Designing a small binder against an LprI N-terminal domain-containing protein

Let us begin with a phenylalanine. Its aromatic ring stands on a helix of our target, a lysozyme inhibitor LprI N-terminal domain-containing protein from Rhodobacterales, at a site otherwise rich in positive charge. Our binder is a helical miniprotein of 93 residues. Every structure and outcome you will hear about is computed, by predicting the complex and assessing its interface, and none is measured.

Here is the target: MIYRAILFLTLTATPVMADRINLSNSIQPAETDRYGCAIRPRPDHLTFSSFRDSWRSVAADKLYSLRRYQQVLDTGSCDCAVLQPEWSIIEDEYQGLGFADGPSSTYDDWADAAYFPVISGLRDAVRDLCEGAE

And here is the starting binder: MEERVVSKLENSKNPAARKLLQLFGELYSLPKGEGIAAMKQFVEANKNSPLNKKLAEAAEELIEIREEMDEDDDVDEVVKKQIKVLAKALGLE

Structure prediction before any mutation:
């Protein structure tokens, strides 16, 4: 088999055009956040493609940001291990809040009570700490 | 309004409507660039179809809204805007 034939097939974008992008996050260059830290992609078991379950993915993203920003402020550290921690830090809480198998009203109630009241302040404080006063 | 839009797309006999709903969920469940690229393919495949032209125009607007998001934007508020776009395309507003 000649690699030129494989390269020629990859230049025909038809399979990509007809289906989902097959490139995984592990193949593409890592994205970085505003602090220069490599973003950790949400794990597959917290990723839900159907629209009716996509709120479970959003819930994971919100919980992850809430806890990592709080940890930055609690420790005073802007290290990438704190700004972009392992996703495992939220897995017990995610499950205990019912985001994996409960109704979307569970997420709505949590977000209203625990996320929206604080997240803007946390985000601003992390930015002030980690980017300096802007 | 969200449930009305989702039910209408989900239960449509038109495969393009069901595909658009799938791609809408994937705008947020996949890496941003991959979700946008898939929806751009949908736009190109359907923009010249008299049957699907309104869906393709709505999809194009969903892409623009997603492209304008930054990391500080609230996904739930952005999705509400996108639901309004779909509702208009489906004749629900």
């Amino acid at each position: 088999m000649i690699y030129r034939a494989i390269l020629f097939l990859t230049l025909t974008a038809t399979p990509v055009m007809a289906d989902r992008i097959n490139l995984s996050n592990s193949i593409q260059p890592a994205e970085t956040d505003r602090y220069g830290c490599a973003i950790r992609p949400r794990p597959d078991h917290l990723t839900f493609s159907s629209f009716r379950d996509s709120w479970r993915s959003v819930a994971a993203d919100k919980l992850y940001s809430l806890r990592r920003y709080q940890q930055v402020l609690d420790t005073g550290s802007c290290d990438c291990a704190v700004l972009q921690p392992e996703w495992s830090i939220i897995e017990d809480e995610y499950q205990g809040l019912g985001f994996a198998d409960g109704p979307s009203s569970t997420y709505d109630d949590w977000a209203d009570a625990a996320y929206f009241p604080v997240i803007s302040g946390l985000r601003d404080a992390v930015r002030d700490l980690c980017e300096g006063a802007e | 309004m969200e449930e009305r839009v989702v039910s209408k797309l989900e239960n449509s006999k038109n495969p393009a409507a069901r595909k658009l709903l799938q791609l809408f969920g994937e705008l947020y469940s996949l890496p941003k660039g991959e979700g946008i690229a898939a929806m751009k393919q949908f736009v190109e495949a359907n923009k010249n179809s008299p049957l699907n032209k309104k869906l393709a125009e709505a999809a194009e607007e969903l892409i623009e809204i997603r492209e304008e998001m930054d990391e500080d934007d609230d996904v739930d508020e952005v999705v509400k805007k996108q639901i309004k776009v779909l509702a208009k395309a489906l004749g629900l507003e």

That phenylalanine is the target's Phe51, and the binder surrounds it with Glu2, Val6, Leu21 and Phe24. Next door, the binder's Glu3 and Glu10 form salt bridges with the target's Arg52. An acidic stretch of the binder, from Glu71 to Asp76, meets the target's Arg34, Lys62, Arg123 and Arg127. We compare each variant with the parent sequence, meaning the best design so far.

1. We start with Glu10 to Asp, in the binder's first helix, and the predicted effect is unfavorable for binding. Glu10 lies against the target's Arg52 and forms a salt bridge with it, whereas the variant cannot be placed on the target with confidence. Aspartate keeps the charge but is a carbon shorter, so reach may matter here.

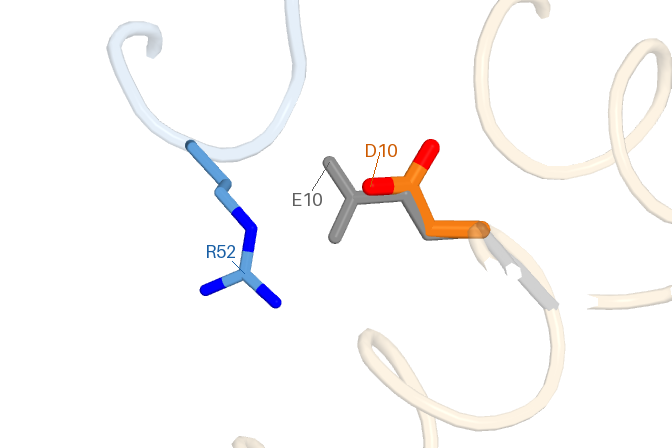
Glu10 to Asp near the target's Arg52, overlaid on the parent's pose, with the old side chain gray, the new one orange and target residues blue. These views use one predicted model apiece and draw its polar contacts as dashes; the description keeps to bonds found in a majority of the models.

2. Introducing Glu10 to Phe into the binder lowers its predicted affinity. Again the placement is uncertain. An aromatic ring can stack on an arginine, but it cannot supply the salt bridge to the target's Arg52. Taken with the aspartate, this suggests the position needs both length and negative charge.

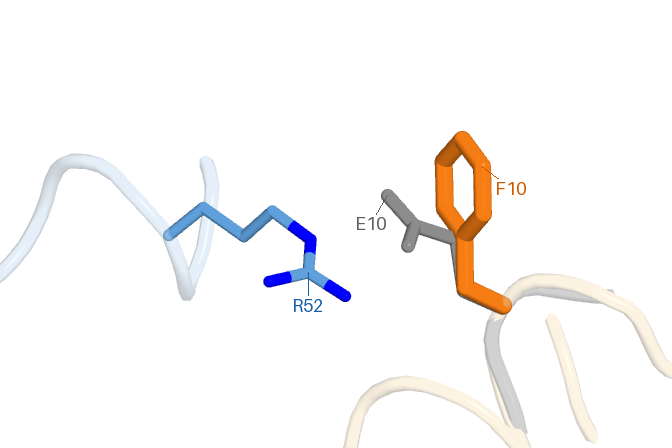
Glu10 to Phe near the target's Arg52, overlaid on the parent's pose.

3. Now Gly25 to Trp in the second helix, with Glu34 to Gln in the third: a probable impairment. In the parent, Gly25 just grazes the target's Ser49, Phe51 and Ser54, and Glu34 grazes its Leu23 and Gln28. The variant has no dependable pose. Tryptophan may be too bulky for the space a glycine occupied, but we cannot separate the two replacements.

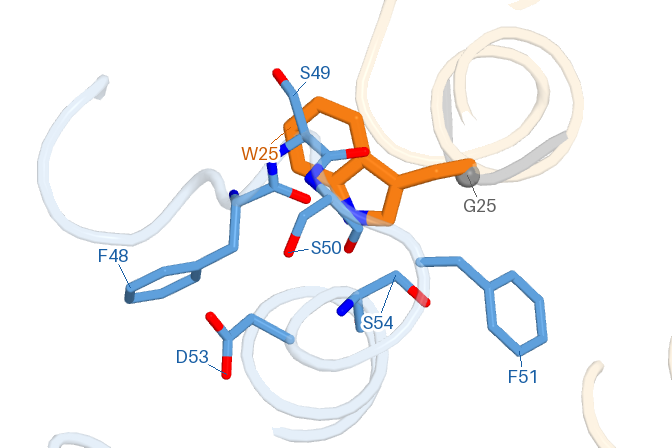
Gly25 to Trp, overlaid on the parent's pose, with target residues including Ser49, Phe51 and Ser54.

4. As a result of Leu21 to Lys and Glu34 to Arg, predicted affinity is lost. Leu21, in the second helix, rests on the target's Phe51, and the variant's position on the target is unresolved. We have put a charge into a nonpolar contact and reversed another at the rim, and either could be responsible.

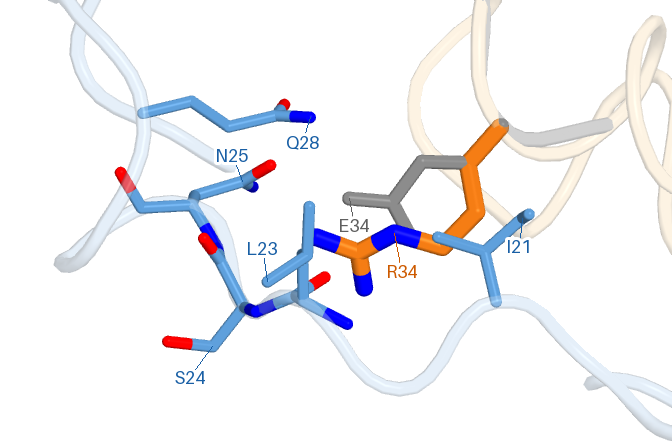
Glu34 to Arg, overlaid on the parent's pose, with target residues including Leu23 and Gln28.

5. For Ile83 to Ser, in the fifth helix, the computed effect is unfavorable. Ile83 only brushes the target's Phe51, yet with serine no convincing complex emerges. So faint a contact hardly explains that. Perhaps the isoleucine supports the binder's own core, which a small polar side chain would do poorly.

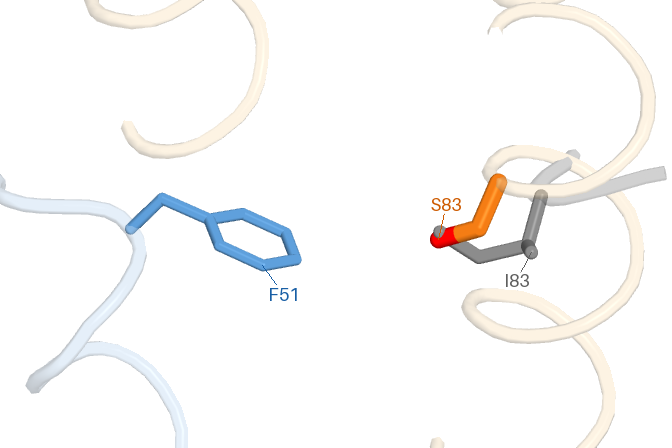
Ile83 to Ser, with the target's Phe51.

6. Introducing Glu68 to Lys in the fourth helix and Val79 to Lys in the fifth raises the predicted affinity. Position 68 makes no lasting contact with the target before or after. Val79 hardly reaches the target's Phe51, while Lys79 lies against the ring and hydrogen-bonds to the target's Ser54. Lysine suits such a spot, with a long hydrocarbon stem and a polar tip. That makes it the likelier contributor, although neither replacement is tested alone. Both enter the parent sequence.

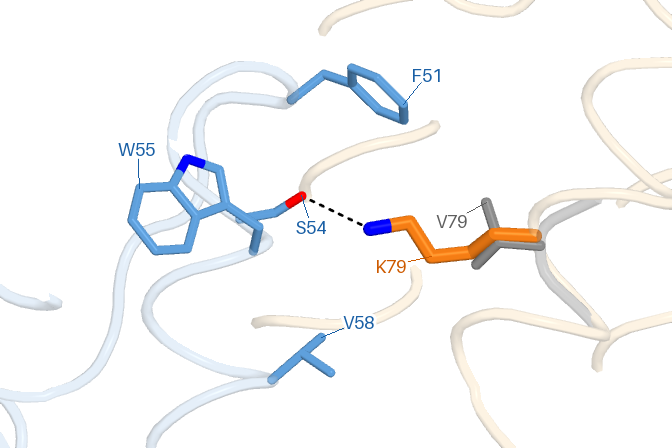
Val79 to Lys, with the target's Phe51, Ser54, Trp55 and Val58.

7. Glu10 to Met together with Glu71 to Gln: probably a large impairment. The parent's Glu10 pairs with the target's Arg52, and its Glu71, in a loop, pairs with the target's Arg34. Both new side chains are long but uncharged, and the variant has no reliable placement. Giving up salt bridges in separate parts of the interface is a plausible cause, though we cannot apportion the damage.

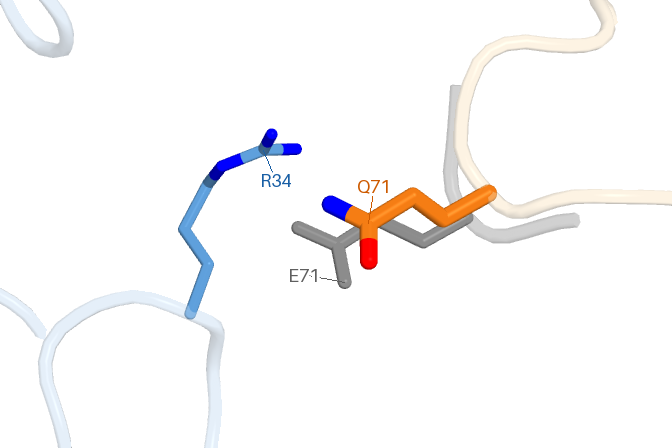
Glu71 to Gln near the target's Arg34, overlaid on the parent's pose.

8. With Gln22 to Glu, in the second helix, predicted affinity is neither gained nor lost. Both side chains merely skim the target's Ser49. The added charge finds no partner, which may be why it makes so little difference. We keep Gln22.

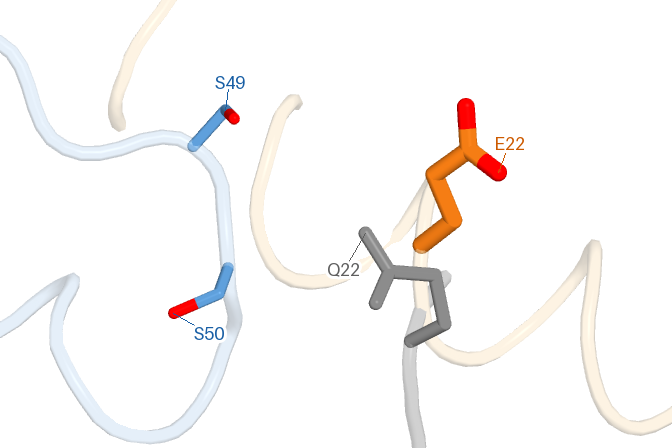
Gln22 to Glu, with the target's Ser49 and Ser50.

9. One residue along, the binder's Leu23 to Lys is predicted to be strongly unfavorable for binding. This leucine has no consistent contact with the target, yet the variant cannot be positioned with confidence. The interface offers no explanation. My guess is that the leucine helps hold the binder's helices together, where a charge would be costly.

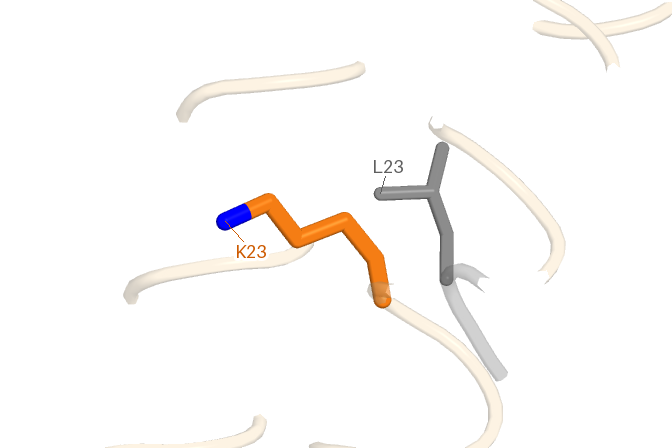
The binder's Leu23 to Lys, with no target residue near enough to draw.

10. Introducing Gly33 to Ala, in the third helix, raises the binder's predicted affinity. The glycine makes no regular contact, and the alanine only grazes the target's Glu31. That seems too little to explain the gain. Alanine favors a helix much more than glycine does, so the benefit may be a steadier backbone. We carry Ala33 forward.

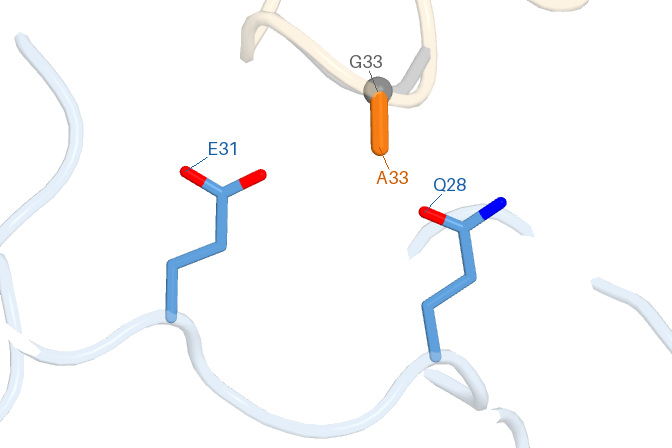
Gly33 to Ala, with the target's Gln28 and Glu31 and the old binder overlaid on the new pose.

11. Tyr28 to Ile, in the binder's second helix: probably a large improvement. Tyr28 contributes a backbone hydrogen bond to the target's Arg42, whereas Ile28 packs against the target's Phe51 and Ser54. Elsewhere, the binder's Glu26 gains a backbone-to-backbone hydrogen bond with the target's Ser49, and Lys79 loses its bond to Ser54. A compact, branched side chain appears to fit beside the ring and let this helix settle against the target. Ile28 joins the parent sequence.

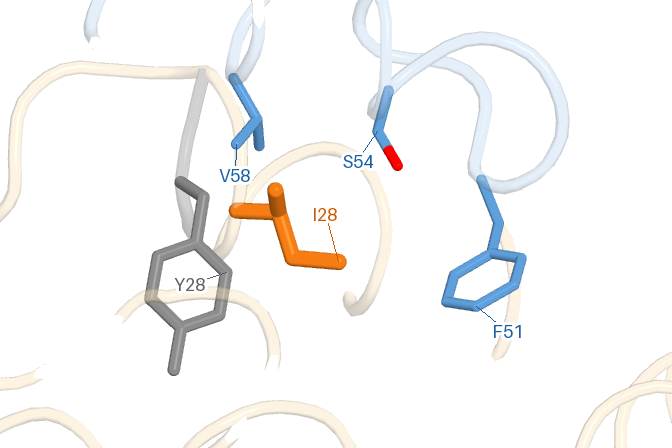
Tyr28 to Ile, with the target's Phe51, Ser54 and Val58.

12. After Ala33 to Glu, computed affinity stays about where it was. In the current parent, Ala33 lightly touches the target's Gln28, and the glutamate has no persistent contact. Both residues are comfortable in a helix, which fits the idea that this position matters mainly for the binder's backbone. Ala33 stays.

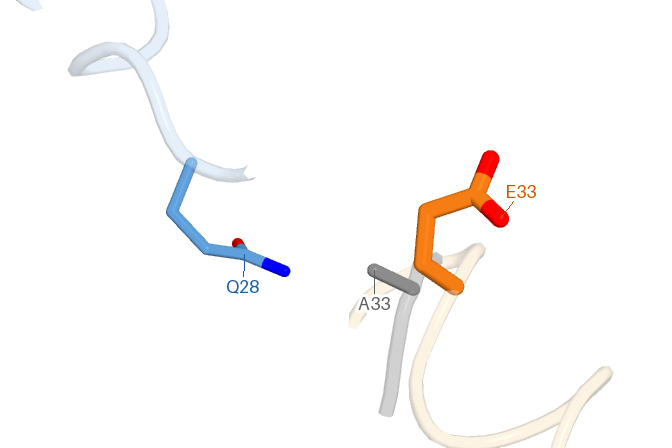
Ala33 to Glu, with the target's Gln28.

13. For Asp76 to Ser, in the fifth helix, the predicted effect is strongly unfavorable. Asp76 forms a salt bridge with the target's Lys62 and a hydrogen bond with its Tyr107. Serine, short and uncharged, loses both and is left just brushing the tyrosine. A salt bridge that the parent makes between Glu71 and the target's Arg127 also disappears, suggesting that Asp76 helps position the neighboring acidic loop.

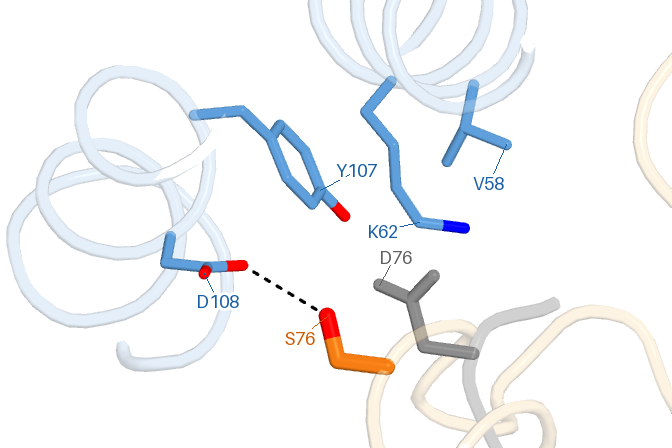
Asp76 to Ser, with the target's Val58, Lys62, Tyr107 and Asp108.

14. Introducing Leu21 to Gln sharply lowers the predicted affinity. Where leucine sits firmly on the target's Phe51, glutamine makes only glancing contact. Its polar amide is presumably a poor partner for the ring. This time position 21 changes alone, so the result supports a need for nonpolar packing there, in keeping with the earlier lysine variant.

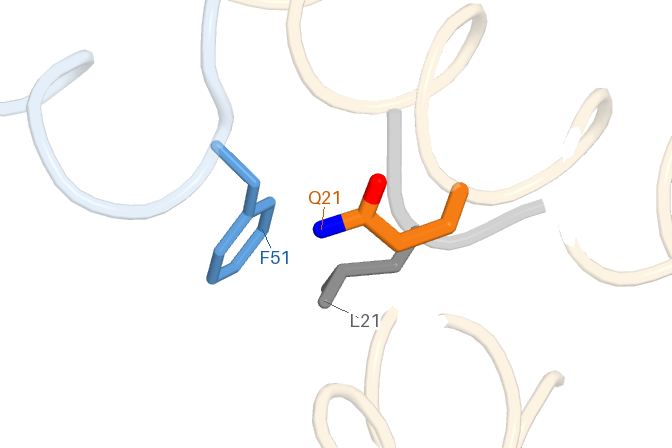
Leu21 to Gln, with the target's Phe51.

15. Leu30 to Asn, in the loop after the second helix: a probable impairment. Leucine grazes the target's Thr47, and asparagine grazes Arg42, Thr47 and Ser49 without forming a firm interaction. Farther off, the binder's Asp72 gains a salt bridge with the target's Arg34, while Glu71 loses its bridge to Arg127. These shifts do not clearly account for the decline.

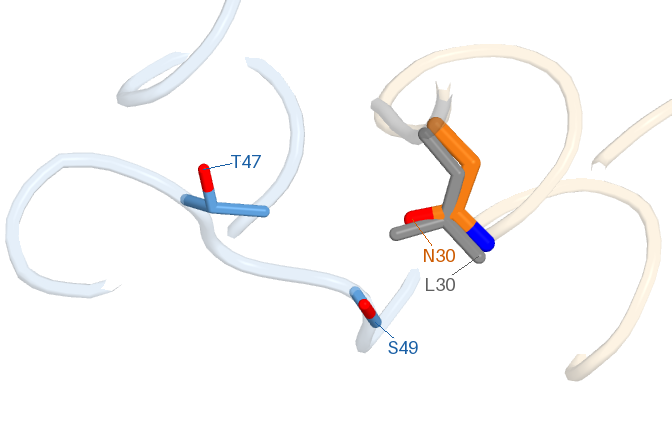
Leu30 to Asn, with the target's Thr47 and Ser49.

16. As a result of Asp76 to Glu, predicted affinity falls. Glutamate keeps the hydrogen bond to the target's Tyr107 but loses the salt bridge to Lys62. The binder's Asp72 comes to rest on the target's Arg123, and Glu71 again parts from Arg127. The cost is smaller than with serine, but charge alone is apparently insufficient: aspartate seems to have the length that reaches both lysine and tyrosine.

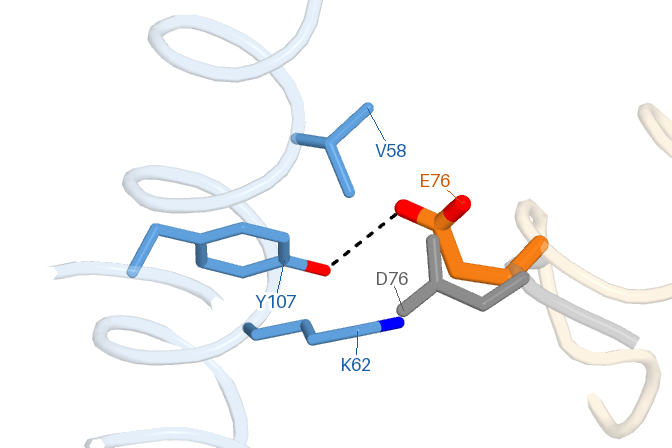
Asp76 to Glu, with the target's Val58, Lys62 and Tyr107.

17. For Glu26 to Ile, in the second helix, the computed effect is unfavorable. The backbone hydrogen bond to the target's Ser49 survives, so the contacts leave this result unexplained. Possibly an acidic side chain is simply better suited than a greasy one to the edge of this positively charged site.

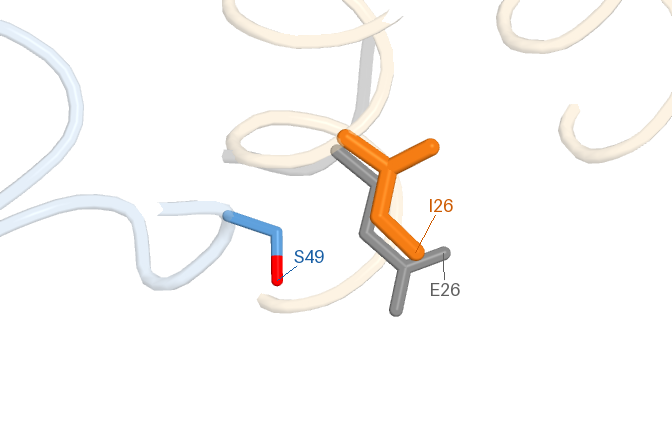
Glu26 to Ile, with the target's Ser49.

18. Introducing Glu2 to Trp in the first helix and Phe24 to Trp in the second greatly lowers the predicted affinity. Both positions contact the target's Phe51 before and after. The binder's Asp72 gains a salt bridge with the target's Arg34 and packing with Arg123, but Ser29 loses a hydrogen bond to the target's Ser57, and Glu71 loses its bridge to Arg127. The extra bulk may push the binder out of register, though we cannot say which tryptophan is responsible.

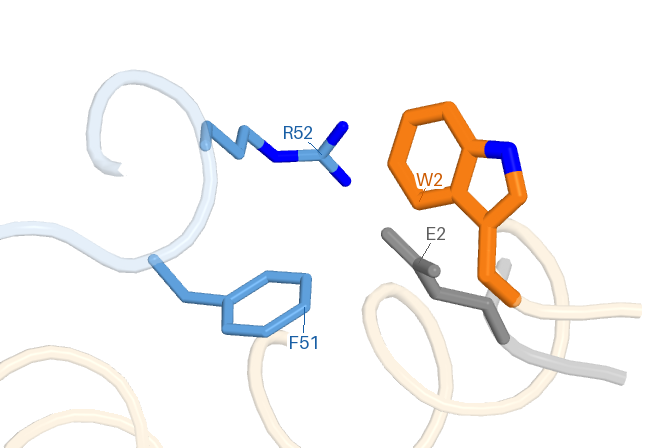
Glu2 to Trp, with the target's Phe51 and Arg52.

19. Glu26 to Met with Glu71 to Leu: a probable impairment. Met26 retains the backbone bond to the target's Ser49. Glu71 lies against the target's Arg34 and forms salt bridges with it and Arg127, whereas Leu71 packs against the target's Ile39 instead. The binder's Asp72 picks up a bridge to Arg34 and packing with Arg123. The lost charge at position 71 is a reasonable suspect, but a nonpolar residue at 26 has already fared poorly alone, so both may contribute.

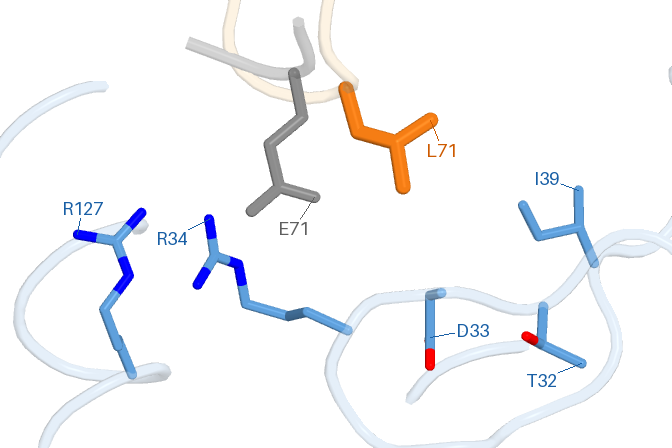
Glu71 to Leu, with target residues including Arg34, Ile39 and Arg127.

The best design overall is therefore variant 11, which carries Tyr28 to Ile, Gly33 to Ala, Glu68 to Lys and Val79 to Lys. It is predicted to bind far better than the starting design, and its interface is modelled with confidence.

Here is its sequence: MEERVVSKLENSKNPAARKLLQLFGELISLPKAEGIAAMKQFVEANKNSPLNKKLAEAAEELIEIREKMDEDDDVDEVKKKQIKVLAKALGLE

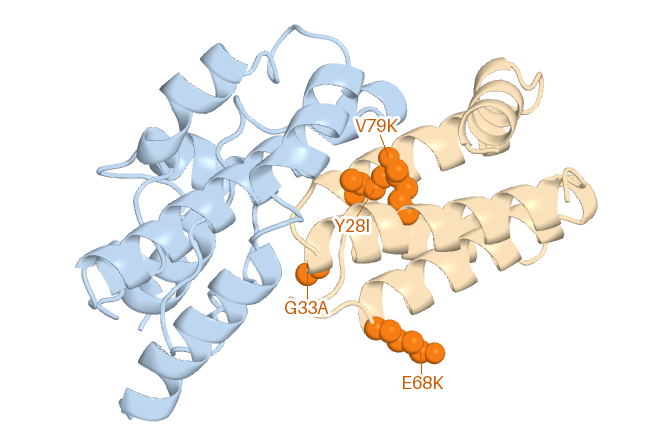
The final complex, with the target pale blue, the binder pale orange and the side chains that differ from the start as orange spheres.

So what does this target want? The predictions favor a close, largely nonpolar fit around its Phe51, supplied by the binder's Val6, Leu21, Phe24 and Ile28, with Glu2 and Lys79 alongside. Beside that patch, the binder's Glu26 bonds through its backbone to the target's Ser49, and Ser29 bonds to the target's Arg42, Phe48 and Ser57.

Around this center, the predictions favor acids of suitable length. The binder offers Glu3 and Glu10 to the target's Arg52, Glu71 to Arg34 and Arg127, Asp72 to Arg123 and Arg127, and Asp76 to Lys62 and Tyr107. In the same stretch, its Asp74 meets the target's Lys62 and Phe116, and Val75 packs against Val58. Away from the main contacts, a helix-forming residue is preferred at binder position 33.

The predictions discourage shortening or neutralizing the binder's Glu10, lengthening or neutralizing Asp76, and making Glu26 nonpolar. They also discourage polar replacements for its Leu21, Leu23, Leu30 and Ile83, even where these have little contact with the target. More tentatively, since those replacements come in pairs, they argue against removing the charge of Glu71 or crowding the target's Phe51 with tryptophan.